Interviewer: We begin with a 64-residue minibinder against the conjugal transfer protein TraO from Bacteroidota.

Target sequence: MKKTKLFLTALLAITISKSYSQTYKCAFGVNIGGTQDGMGVMINYNYFIKGDNSIAISILATDSQYKYKEGDKITYNDLTLNLGYSTNLYCTKNRKFGINLGLGATVGYEIVNTSNKTLSNGGLVLGNSKTIYGAYTGVDLDYLINDRITLFLKANEYYHANSDLGNLIPFAGLGLRYYAN

Starting binder: DEEIEELREELRELREELLASAKGKPLVEDNGNPEPHQSEAAYGFSKLILDVVSALIVYAVARQ

Structure prediction before any mutation:
């Protein structure tokens, strides 16, 4: 109860912003990075509402390998669609550097690639392919290369309520974001 | 000021609860013993990301 009120107050404070002139209507991005036991590629879309605040949509595809004893590997792949909100928290006076905070919902599918359910030591792979869902939060650090392109670092934390590979999955990567009118 | 410290503590508590719940369902069974997966490196990275996000939320509220 108190935690919920405090969280909602913080969220409301983050979303309240003064109206500004919008320079760009949307942005597209590609980000490549690491995740649990592997790597991933993300495509990003932002639709700007108030200045630098936006609705954020992304697709994340990951390729990971859990290395179990005796050299056994369990390959798993996640494909998620993410929908949330991104808010600018800090921007330098020359507007070359910005810090953005994001949060939203995630839904997708997790493939556990186990054409061989038996490990080399006779053990069993219990994980199964399934729909995954949950929420994410994260931070972007954007650095302006020119008037339309930023280099951005993304660090996101994903909570998947029903994943067989862990409920809390990090992603950290680097990419380029292109702003369009 | 007192409200900012309360927010910081609540975020700390939420972060601890999330990290404590990080384990998934068992991924493998070895000699009849189910074994959940938890990457040590990923756990450390998750903690770092949650710390940074918490700090940014406090910053955003404090500058209101």

How does it sit?

Designer: All structures and binding effects here are computed predictions, not measurements. The binder has two helices joined by a long loop. That loop pairs backbones with target L124, L126 and G127 and rests against Y66 and Y68. The second helix lies across the target's strands, from P170 to L89, while the first makes a salt bridge to target K3.

Interviewer: Rate E29Y/A42L as a modification to binding.

Designer: Harmful, the models predict. In the loop, Y29 keeps the backbone bond to target L124 and the contact with L126. In the second helix, L42 still meets target Q36 but loses P170, perhaps because leucine fits less well than alanine. The starting design remains the working design.

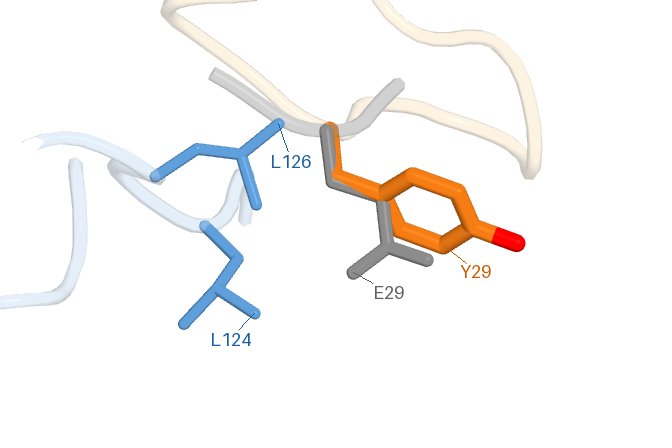
E29Y beside target L124 and L126, with the old side chain gray, the new one orange and target residues blue. Throughout, dashed lines are the polar contacts of just the one model drawn; the text counts only contacts that most of the models share.

Interviewer: What happens with N31P/Q38Y/F45W/A60R?

Designer: Predicted binding improves, and this becomes the working design. In the second helix, the larger ring of W45 adds target A172 to its P170 contact. R60 keeps target L89 and is long enough to hydrogen bond with S17 and the backbone of I16. Loop positions 31 and 38 have no lasting contact before or after. No single change can take the credit.

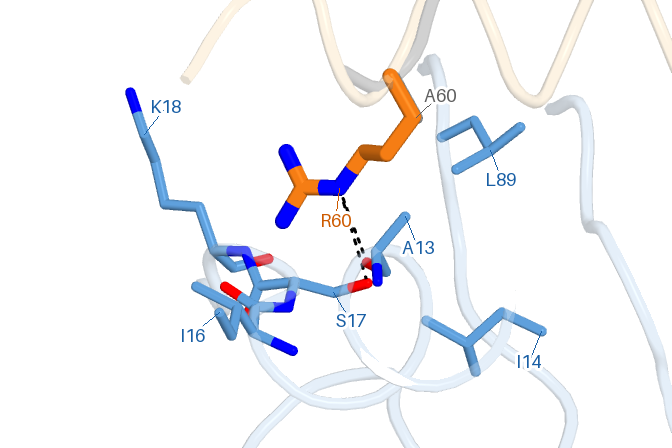
A60R with target I16, S17, L89 and their neighbors.

Interviewer: Does E17D/S21V/A22G/A42M bring stronger binding?

Designer: No, modeled binding weakens sharply. In the first helix, the shorter D17 loses the salt bridge to target K3, and V21 loses the backbone bond to N167. Binder K25 also lets go of target D164. G22 only grazes the target, as alanine did, and M42 keeps Q36 and P170, so the lost polar contacts seem the likelier cause.

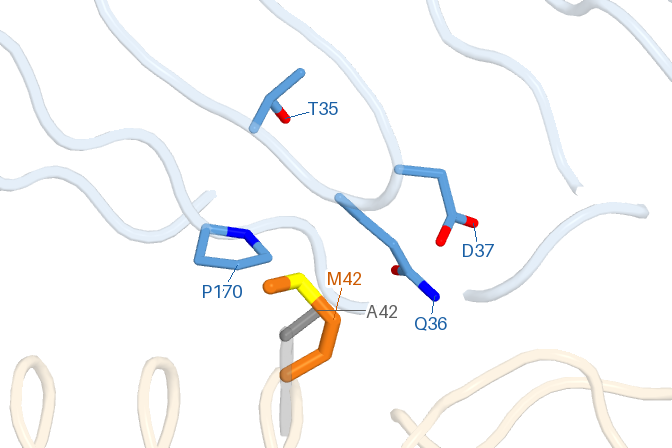
A42M near target Q36, D37 and P170.

Interviewer: Rate K23P/E29V: helps, hurts, or neutral?

Designer: It is predicted to hurt badly. Loop position 23 just brushes target G166 either way. V29 keeps its backbone bond to target L124, though it no longer nestles against that residue. Proline might strain the loop, but the contacts don't explain so large a drop.

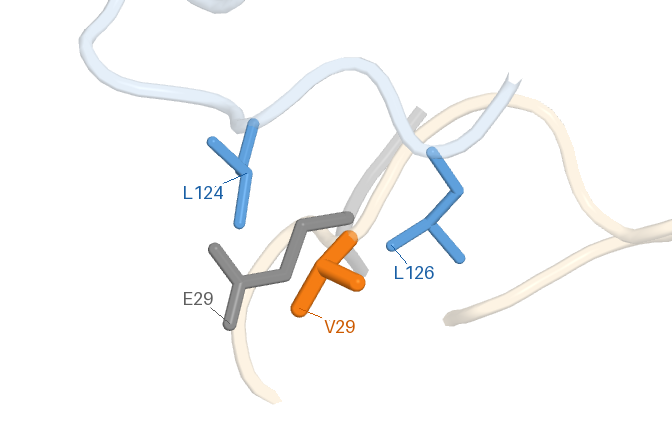
E29V beside target L124 and L126.

Interviewer: Following A22H/Q64E, how does the binder compare with the working design?

Designer: It is expected to bind worse. H22, at the start of the loop, extends toward target Q36 and L168 without gaining a firm hold. At the binder's end, E64 loses glutamine's faint contact with target A13 and I16. These small differences leave the cause unclear.

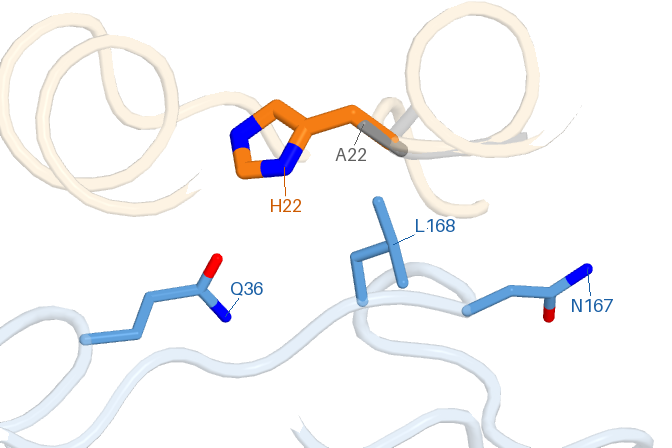
A22H near target Q36, N167 and L168.

Interviewer: Would E6D/P26F/L27I/V28Q outcompete the working design?

Designer: No, it is predicted to lose. Position 6 stays clear of the target, but the loop shifts. The backbone bond to target L126 passes from binder 27 to F26, and the one to L124 from binder 29 to Q28. I27 trades target L165 for Y68 and I74, while polar Q28 leaves the hydrophobic patch of Y68, I74 and L119 that valine occupied. The pairing seems to slip by one residue.

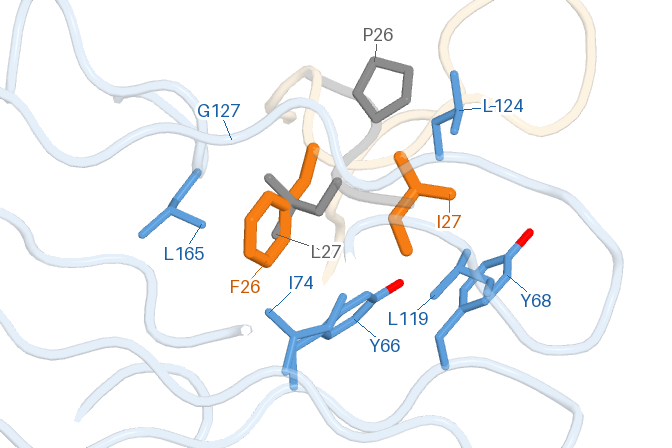
L27I and P26F near target Y66, Y68, I74 and L165.

Interviewer: How would you rate E6D/L14F/D30I/S46W?

Designer: Very harmful by prediction, with no reliable placement of the binder, so only the old contacts can guide us. Binder D30 hydrogen bonded to target Y68 and formed a salt bridge with K69, and isoleucine can do neither. Binder S46 hydrogen bonded to target E157, where tryptophan may be too bulky. In the first helix, L14 touched target L6 and E6 had no steady partner.

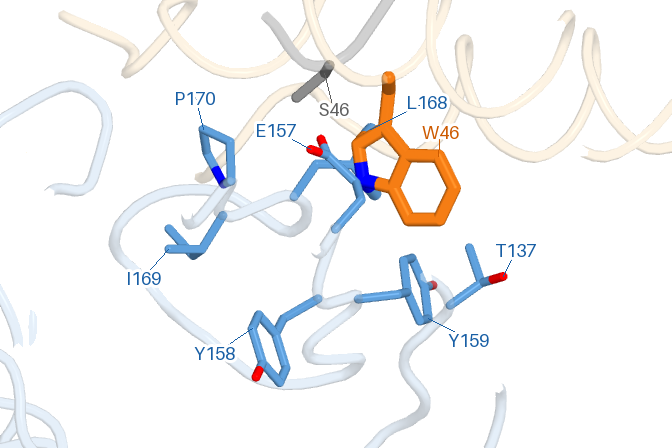
S46W near target E157, Y159, L168 and P170.

Interviewer: What if we go with E29I/P36A?

Designer: Computed binding gets weaker. I29 keeps the backbone bond but otherwise stops resting against target L124, and binder D30 sits less closely on target Y68. Loop position 36 skims target Y66 either way. Tyrosine, valine and isoleucine at 29 have each appeared in variants predicted to be weaker, though never alone.

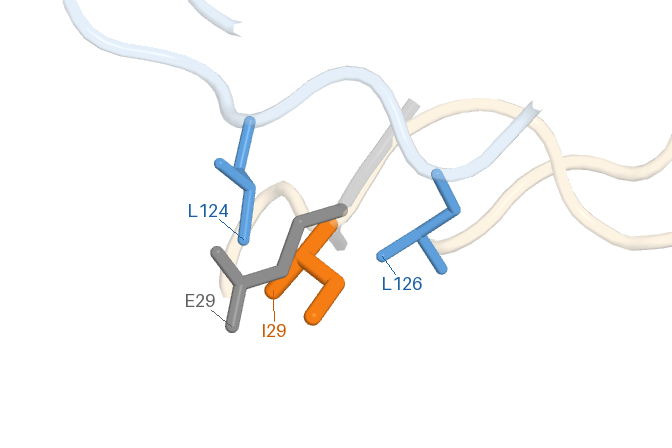
E29I alongside target L124 and L126.

Interviewer: Does E16D/L48A strengthen binding?

Designer: Yes, the prediction is stronger binding, and both changes enter the working design. Neither position, one in each helix, has a stable target contact before or after, and binder W45 even loses target A172. The contacts don't account for the gain. An effect on how the helices settle is possible.

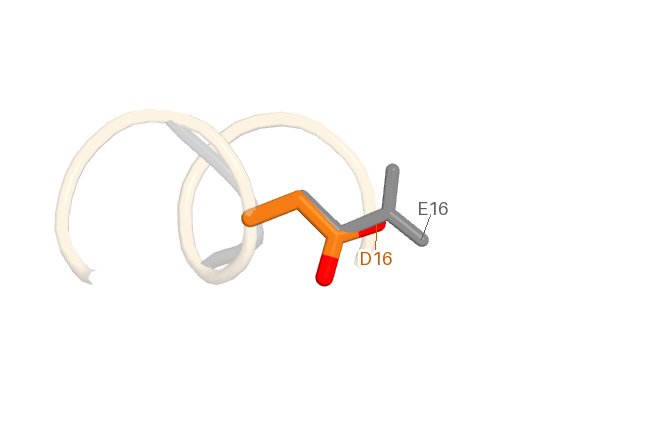
E16D, with no target residue close enough to draw.

Interviewer: Does K25L/L50E help, hurt, or make no difference?

Designer: It hurts greatly in the models, which find no dependable binding position. In the loop, K25 had a backbone bond and a salt bridge to target D164, despite lying near the positive K130. Leucine cannot make that salt bridge. In the second helix, L50 lay against target E157, where a glutamate would plausibly be repelled. Either change could be responsible.

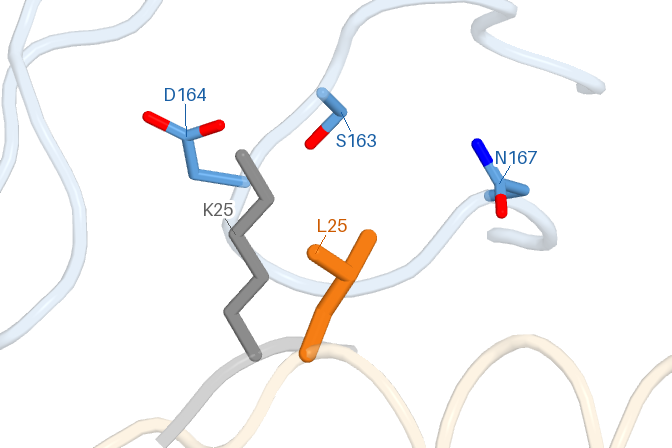
K25L near target S163, D164 and N167.

Interviewer: How does A22H/D30Q compare with the working design?

Designer: Its predicted binding is worse. H22 again makes only glancing contacts. Uncharged Q30 loses the salt bridge to target K69 and the hydrogen bond to Y68, and binder N33 loses its bond to Y68 too. That suggests aspartate anchors this stretch, although H22 may share the blame.

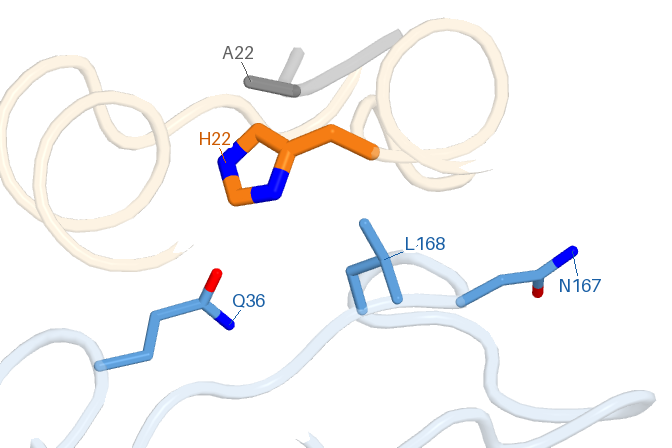
A22H with target Q36, N167 and L168.

Interviewer: Would L18Q/I49S win the competition for the target?

Designer: No, it is expected to lose by a wide margin. In the first helix, Q18 still meets target Y159 and L168, but brings a polar group to a hydrophobic spot. In the second, S49 hydrogen bonds to target E157 and abandons A155, N156 and P170. The new bond apparently cannot make up for the lost hydrophobic burial.

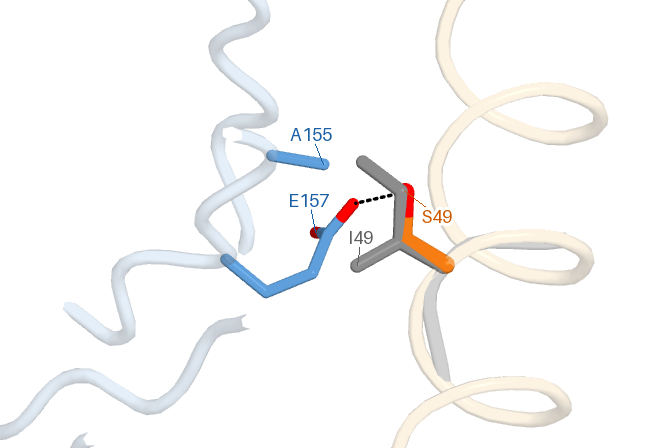
I49S near target A155 and E157, with the old binder laid onto the new pose.

Interviewer: Rate L19M/G24A/S46V/L56I as a modification.

Designer: Severely harmful, the models suggest, and they cannot place the binder with confidence. Previously, binder L19 touched target L168, G24 skimmed D164 to G166, and L56 sat among L89, I99, L101 and V139. Valine at 46 cannot make serine's hydrogen bond to target E157. That is a plausible cost, but the other changes could matter too.

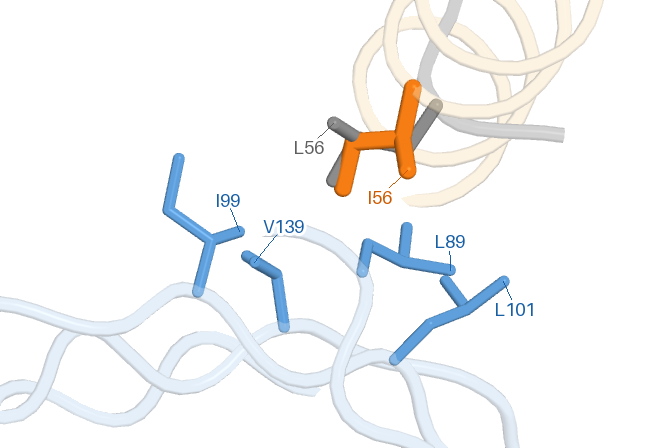
L56I among target L89, I99, L101 and V139, with the variant laid onto the earlier design's pose.

Interviewer: What happens to binding with L56V/R60E?

Designer: Nothing much; it is predicted to be roughly unchanged, and the working design stays. The shorter V56 keeps target L89 and V139 but loses I99 and L101. Binder R60 by now holds only target L89, and E60 keeps that while adding I14. This end of the helix may be tolerant, or gains may offset losses.

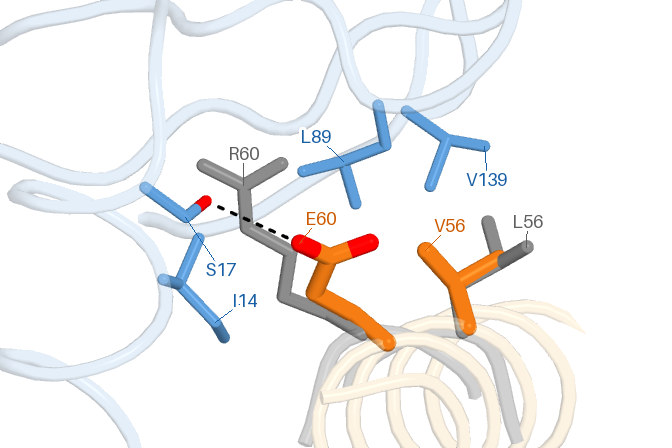
R60E and L56V near target I14, S17, L89 and V139, with the old binder laid onto the new pose.

Interviewer: Does S46D/I49F bring about stronger binding?

Designer: No, expected binding falls steeply. D46 replaces the hydrogen bond to target E157 with a negative charge beside that glutamate. F49 gains target G138 and E157 but loses P170, as does binder A42. Repulsion and extra bulk may both displace the helix.

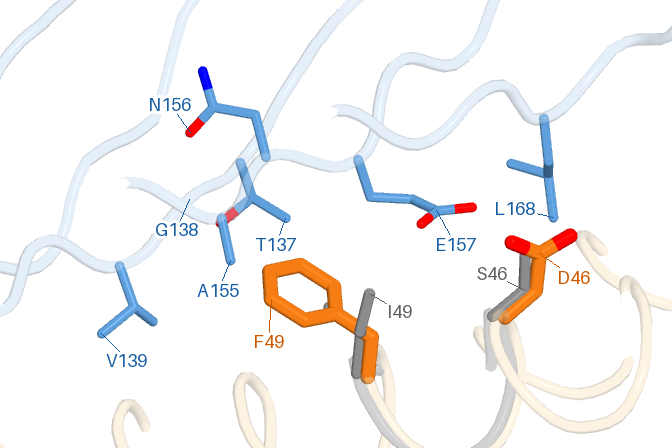
I49F and S46D near target G138, A155, E157 and L168, with the old binder laid onto the new pose.

Interviewer: And L27W/R60Y: helpful, harmful, or neutral?

Designer: Strongly harmful, by prediction. W27 keeps leucine's contacts and adds target I74 and Y76. Y60 keeps target L89 and hydrogen bonds to the I16 backbone. However, binder S21 loses its backbone bond to target N167, and binder L19 leaves L168. The larger rings may gain contacts locally while disturbing the fit elsewhere.

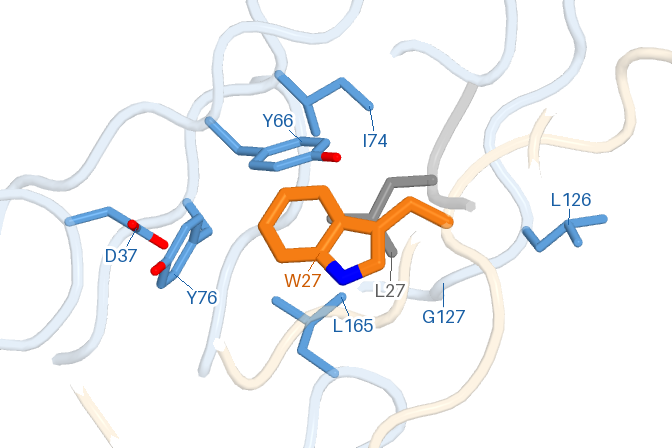
L27W among target Y66, I74, Y76 and L165.

Interviewer: Which design comes out best overall?

Designer: The one carrying E16D/N31P/Q38Y/F45W/L48A/A60R. It is predicted to bind far better than the start, with a confidently modeled interface.

Final binder: DEEIEELREELRELRDELLASAKGKPLVEDPGNPEPHYSEAAYGWSKAILDVVSALIVYRVARQ

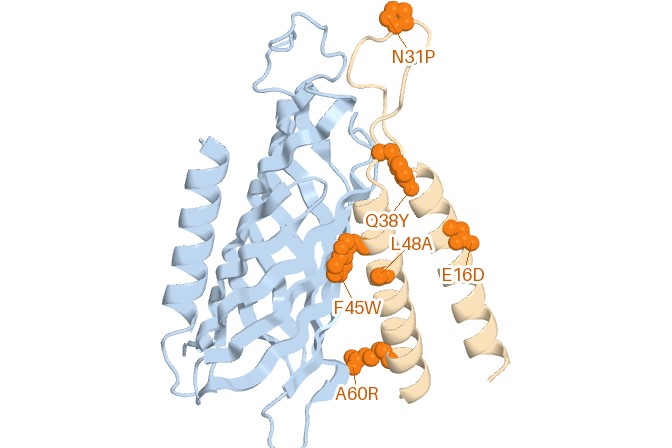
The final complex, with the target pale blue, the binder pale orange and the side chains that differ from the start as orange spheres.

Interviewer: So what does this target want from a binder?

Designer: Every trial combines changes, so preferences at single positions are inferences. The predictions favor a loop paired with the backbones of target L124 and L126, with moderately sized hydrophobic residues at binder 27 and 28 against target Y66 and Y68. They favor keeping binder K25 for target D164, D30 for Y68 and K69, and E29 along L124.

In the first helix, they favor binder L18 and L19 on target L168, and S21 bonded to N167. In the second, they favor a small hydrogen bond donor at 46 facing target E157, surrounded by nonpolar A42, W45, I49 and L50. Binder V53 and L56 continue that hydrophobic face toward target L101 and L89, with some apparent latitude at 56 and 60.

They argue against acidic side chains near target E157, polar ones at binder 18, 28 and 49, and extra bulk at 22, 27, 46 and 49.